Designing a minibinder against bacterial single-stranded DNA-binding protein

The target was a bacterial single-stranded DNA-binding protein, which coats exposed DNA during replication and repair. Its site combined a largely hydrophobic β-sheet face with an acidic tail ending in phenylalanine.

Target sequence: MAQMNAVFLRGNMTRDPEKRFLPSGSSVVNFGLAVNRRYRSGEEWKEDTCFVDIVVYGKQGDWIIEQCRKGSPILVEGRLSFRSWEGQDGQKRSKHEVVANTVHILARREDGGEGGGSRAYQGGGASRGGDEPPMTDDDIPF

Starting binder, 69 residues: QNGPPMLNGAMKPPKTKKEAKELADQFLRQLGFDFGDGDEPPEEQRQDFRVWKKTKRRMIELFREMKNQ

Binder residues Leu31, Phe33, Val51 and Thr55 covered a patch formed by target Phe8, Leu75 and Leu106, while both binder helices met the tail. All structures and binding effects here were computed, not measured.

The first design combined Thr16Leu, Arg57Trp and Gln69Asp. The original residues had, respectively, grazed target Phe142, leaned on target Ile140 and hydrogen-bonded to target Ala2. The predicted hold was looser. Leu16 and Trp57 found no stable partners, and the binder shifted, losing Lys17's hydrogen bonds to target Asp137 and Asp138. A disturbed grip on the tail probably contributed.

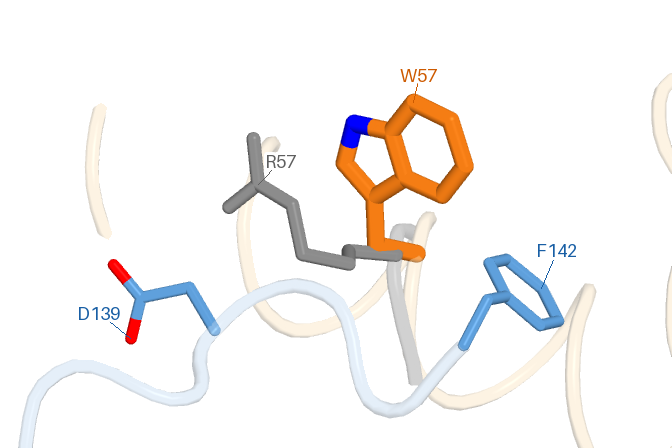
Arg57Trp near target Asp139 and Phe142, with the old side chain gray, the new one orange and target residues blue. Dashes in these pictures mark polar contacts in a single prediction; the text follows the consensus of the predictions, so the two can differ.

Next came Lys56Gly, Leu62Met and Glu65Asp. Lys56 had formed a salt bridge with target Asp137, Leu62 had touched target Met4, Ala6 and Phe8, and Glu65 had brushed target Met4. The modelled interface weakened. Met62 added target Glu77 to its contacts, but the salt bridge vanished, and glycine may have destabilized the second helix.

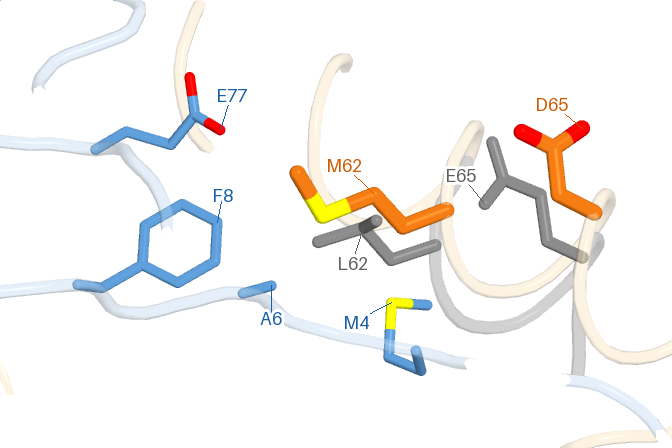
Leu62Met and Glu65Asp with target Met4, Ala6, Phe8 and Glu77.

Asp48Ser, Arg64Phe and Lys67Tyr replaced residues hydrogen-bonded to the backbone of target Ala107, Pro141 and Phe142, respectively. The changes badly hurt predicted binding. The binder could not be placed reliably, so the loss of those bonds was only a possible cause.

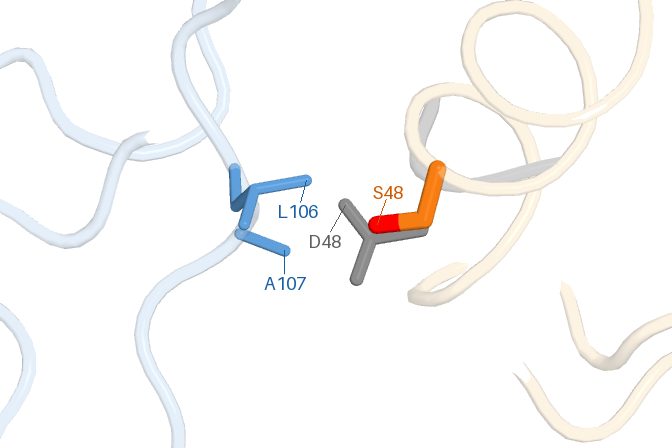
Asp48Ser, overlaid on the earlier pose beside target Leu106 and Ala107.

Gly3Asn, Pro4Val and Met6Ile altered N-terminal residues that had no lasting target contact. The computed hold was tighter, and this design replaced the start as the current lead. The new residues also lacked steady partners, so contacts did not explain the gain.

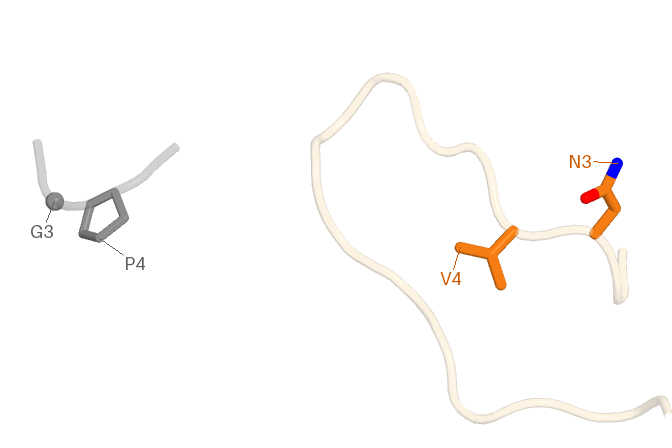
Gly3Asn and Pro4Val, with no target residue near enough to draw.

Leu31Gln, Phe33Tyr and Arg57Leu followed. Leu31 had rested on target Phe8 and Leu75, Phe33 on target Leu75 and Leu106, and Arg57 on target Ile140. The modelled interface weakened greatly, leaving no trustworthy pose. Polar groups at positions 31 and 33 were probably costly to bury against the hydrophobic patch.

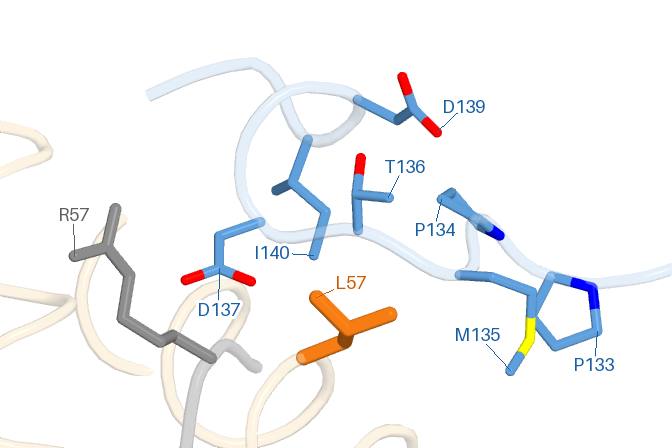
Arg57Leu near target Met135, Asp139 and Ile140.

Leu31Ser, Phe33Met, Val51Thr and Arg58Lys changed three residues covering that patch and an arginine salt-bridged to target Glu77. Predicted binding suffered severely. No dependable arrangement emerged, plausibly because serine and threonine made the binder's contact surface too polar.

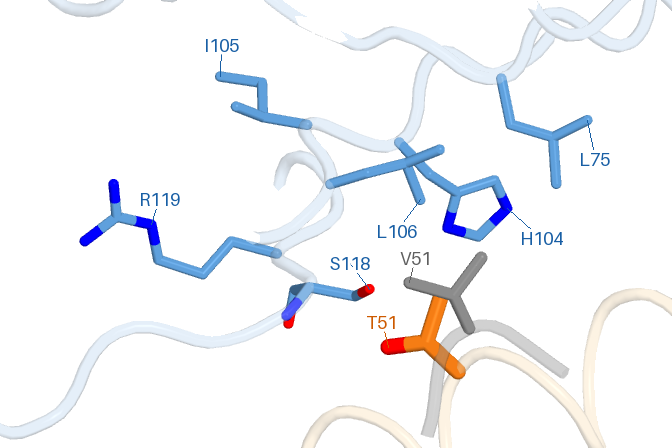
Val51Thr near target Leu75, His104 and Leu106.

Another design joined Phe33Gly, again over the patch, with Gln47His and Thr55Tyr. Gln47 had bonded to the backbone of target Ile105, and Thr55 had sat against target Phe8 and Leu75. The expected hold was far looser, and the pose uncertain. Glycine may have left a cavity while tyrosine crowded the interface.

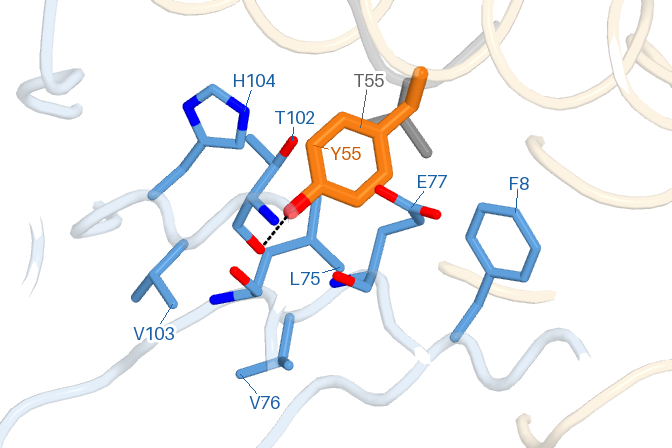
Thr55Tyr among target Phe8, Leu75, Glu77 and His104.

Ala20Phe, Gln47Trp and Gln69Glu replaced residues touching target Phe142, Ile105 and Ala2, respectively. In the model, the interface became much weaker. Trp47 kept its hydrogen bond and reached target Pro133 and Met135, but the binder moved, and both Phe20 and Lys17 lost target Phe142. The ring at position 20 may have displaced the tail's end.

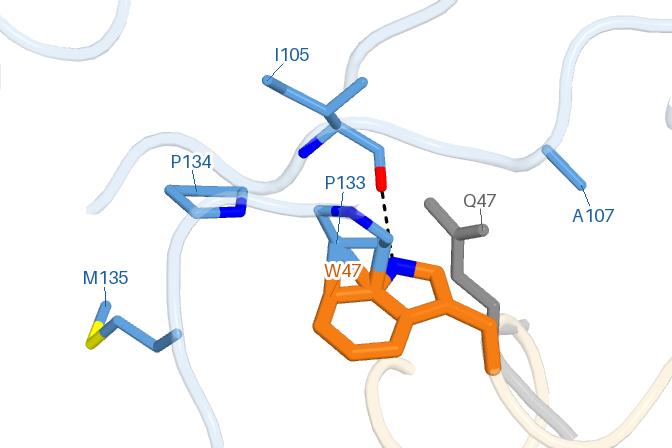
Gln47Trp with target Ile105, Pro133 and Met135.

Pro5Val, Leu7Phe, Lys17Leu and Gly36Ser came next. Of the old residues, only Lys17 had steadily engaged the target, at Asp137, Ile140 and Phe142. The changes greatly helped predicted binding, and this design became the current lead. In a shifted pose, binder Asn3, Val5 and Phe7 formed backbone-to-backbone hydrogen bonds with target Arg10, Phe8 and Ala6, the pattern of paired β-strands. Val5 and Phe7 also packed against target Phe8, Leu17 held target Ile140 and Phe142, and Ser36 had no steady partner. Proline lacks a backbone NH, so replacing it plausibly allowed the pairing, although no mutation was tested alone.

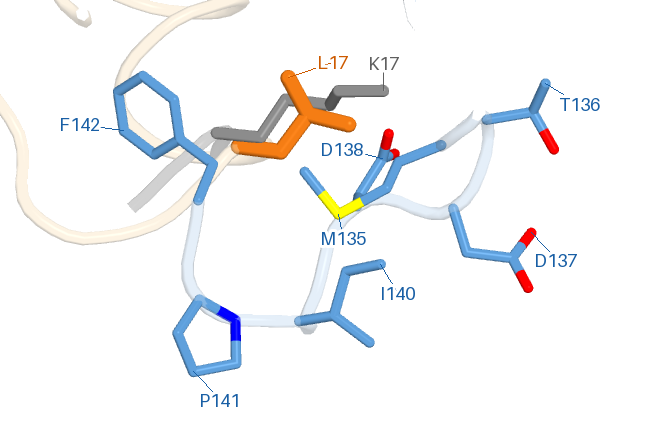
Lys17Leu beside target Asp137, Ile140 and Phe142.

Lys21Glu, Glu44Ser, Lys54Leu and Phe63Met changed two marginal residues, along with Lys54 on target His104 and Phe63 on target Phe142. The predicted hold was neither tighter nor looser, so the current lead stayed. Leu54 added target Met135, perhaps offsetting tail contacts lost by Met63 and others as the binder shifted.

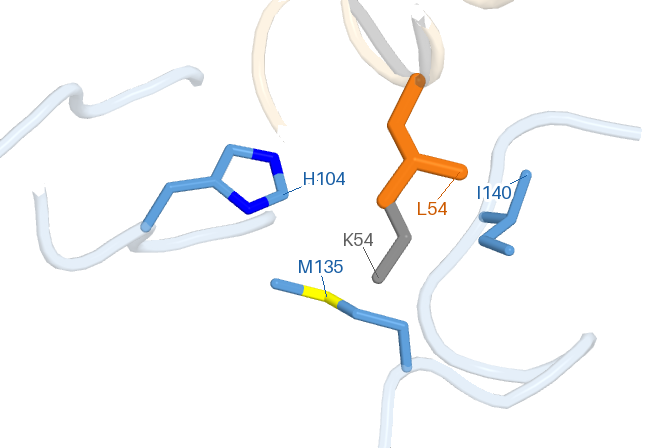
Lys54Leu with target His104, Met135 and Ile140.

Ile6Thr, Phe7Leu, Leu17Arg and Lys67Phe altered two strand residues near target Ala6 and two residues holding target Phe142. The modelled interface was about as strong, and the design was not kept. Leu7 preserved the backbone bond and packing, and Thr6 met target Val7, while Arg17 only skimmed the tail. Position 7 apparently did not need an aromatic ring.

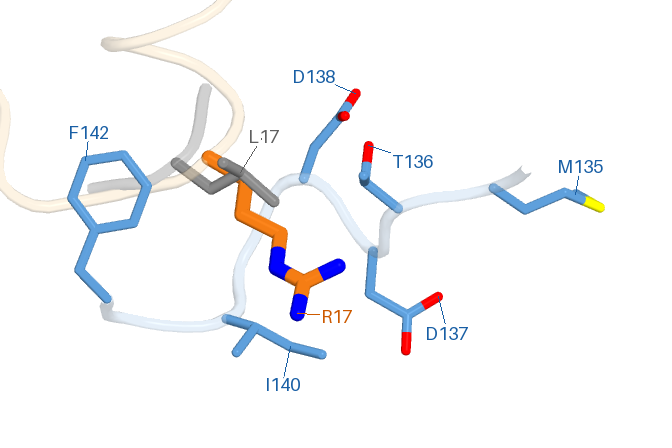
Leu17Arg near target Asp137, Asp138 and Phe142.

Val4Ile, Phe7Thr and Lys67Ile replaced residues lying against target Leu9, Ala6 and Phe142, respectively. The changes hurt computed binding. Thr7 and Ile67 lost their contacts, and binder Asn3 let go of target Arg10. The strand seemed to peel away, perhaps because threonine offered too little hydrophobic surface.

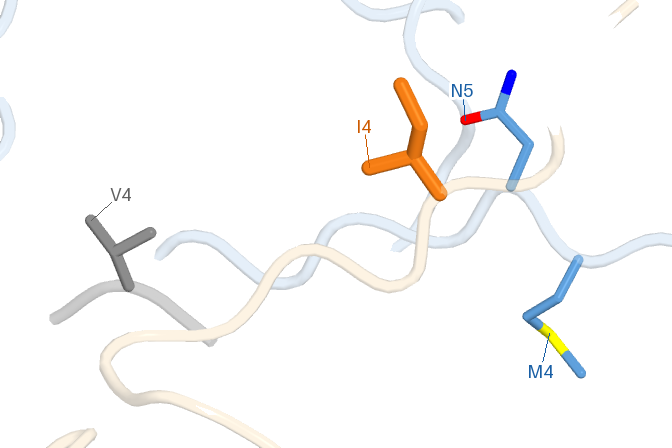
Val4Ile near target Met4 and Asn5.

Leu17Arg, Arg64Val and Glu65Trp changed two residues touching target Phe142 and a glutamate with no steady partner. The expected hold was about the same, and the current lead remained. Arg17 bonded to the backbone of target Asp137, Asp138 and Ile140, and Trp65 reached target Ala2 and Met4. Extra contacts with these presumably flexible ends seemed worth little.

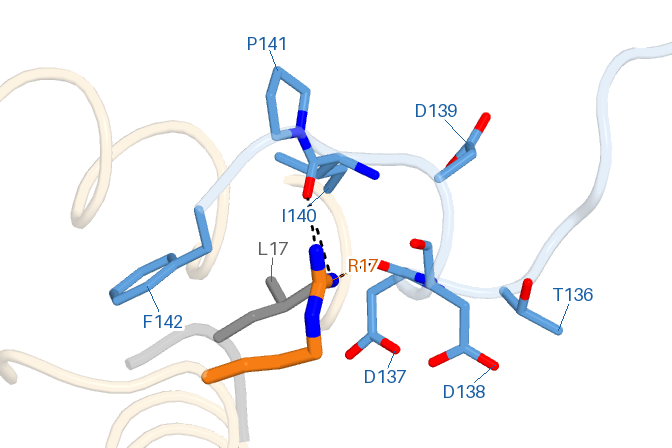
Leu17Arg with target Asp137, Asp138, Ile140 and Phe142.

Val5Leu, Lys21Tyr, Val51Glu and Arg64Tyr were then combined. Val5 had paired with target Phe8, Val51 had covered target His104 and Leu106, and the others had lain by the tail. The modelled interface weakened sharply. Leu5 lost the pairing, perhaps because leucine favors strands less than valine does. Glu51 hydrogen-bonded to target His104 but probably paid for placing a charge beside target Leu106.

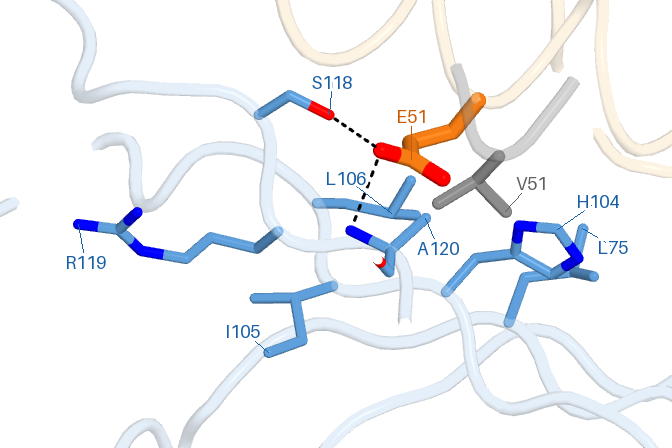
Val51Glu among target Leu75, His104 and Leu106.

Ile6Thr, Phe7Gln and Lys67Phe revisited the strand beside target Ala6 and the lysine on target Phe142. Predicted binding fell steeply. None of the new residues held a steady contact, and binder Asn3 lost target Arg10. Ile6Thr and Lys67Phe had been tolerated alongside Phe7Leu and Leu17Arg, making polar Gln7 the likeliest cause.

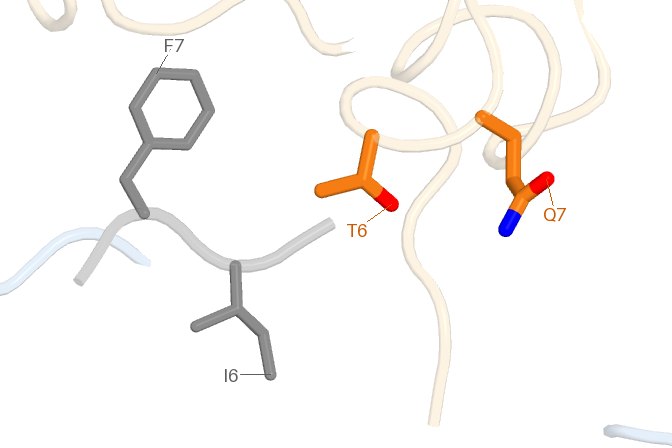
Phe7Gln and Ile6Thr, with no target residue close enough to show.

Phe7Leu, Glu22Ala, Asp48Asn and Lys53Arg followed. Phe7 had touched target Ala6 and Phe8, and Asp48 target Leu106 and Ala107, while the others lacked partners. The computed hold was essentially unchanged, leaving the current lead in place. Leu7 and Asn48 kept their hydrogen bonds to the target backbone, suggesting that both were adequate substitutes.

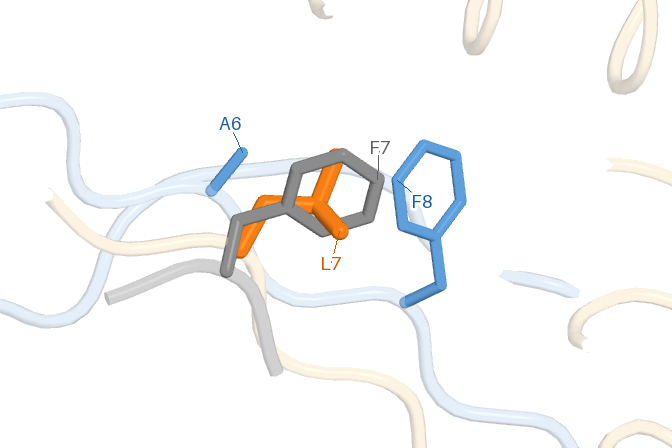
Phe7Leu beside target Ala6 and Phe8.

Glu43Gln, Thr55Val and Arg64His replaced residues that had, respectively, brushed target Arg119, covered the hydrophobic patch and touched target Phe142. The model left the interface about as strong, and the mutations were not carried forward. Val55 kept target Phe8 and Leu75 and added target His104, probably fitting because valine resembles threonine in shape.

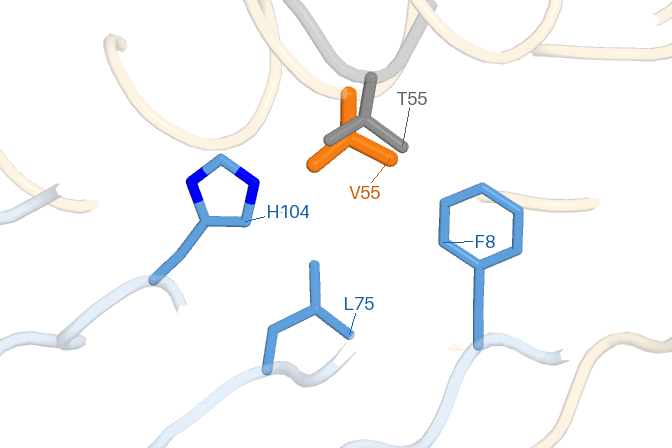
Thr55Val with target Phe8, Leu75 and His104.

Glu44Ser, Lys54Leu, Arg64Ser and Glu65Ile changed two peripheral glutamates, Lys54 on target His104 and Arg64 on target Phe142. The set was neutral for predicted binding and was not kept. Leu54 gained target Met135 and Ile65 target Met4, but other tail contacts slipped, suggesting an even trade.

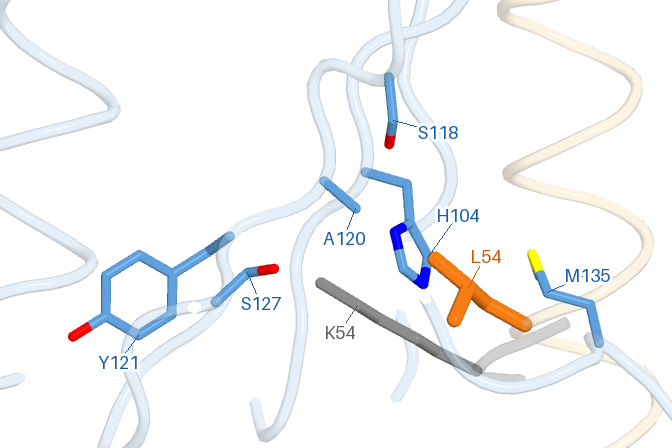
Lys54Leu near target His104, Tyr121 and Met135.

Val5Ile, Leu17Tyr and Lys67Leu replaced residues hydrogen-bonded to target Phe8, Ile140 and Phe142, respectively. The predicted hold neither tightened nor loosened, and the current lead stood. Both tail bonds disappeared, but Ile5, β-branched like valine, preserved the strand pairing, which apparently mattered more.

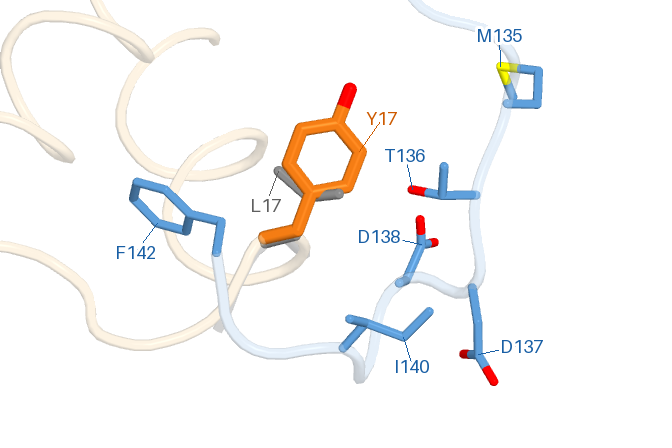
Leu17Tyr near target Asp138, Ile140 and Phe142.

The best design overall carried Gly3Asn, Pro4Val, Pro5Val, Met6Ile, Leu7Phe, Lys17Leu and Gly36Ser. It was predicted to bind far better than the start, through a confidently modelled interface.

Final binder: QNNVVIFNGAMKPPKTLKEAKELADQFLRQLGFDFSDGDEPPEEQRQDFRVWKKTKRRMIELFREMKNQ

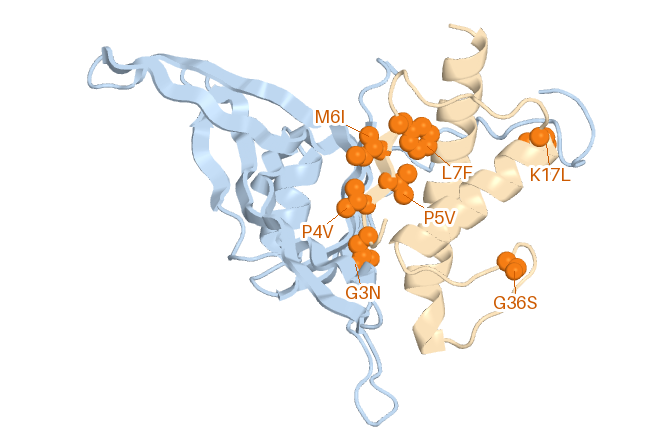
The final complex, with the target pale blue, the binder pale orange and side chains that differ from the start as orange spheres.

The predictions favored a binder that paired a strand with target Ala6 through Arg10, using β-branched valine or isoleucine at position 5 and hydrophobic phenylalanine or leucine at 7. They also favored nonpolar Leu31, Phe33 and Val51 and a compact threonine or valine at 55 over the sheet face around target Phe8, Leu75 and Leu106. At the rim, binder Gln47 and an aspartate or asparagine at 48 bonded to the target backbone, and Arg58 paired with target Glu77. Tail-facing positions 17, 64 and 67 accepted varied side chains.

Because mutations came in groups, the warnings remained inferences. The predictions argued against polar residues at binder positions 7, 31 and 51, proline or leucine at 5, loss of Phe33, and bulky rings at 20 or 55.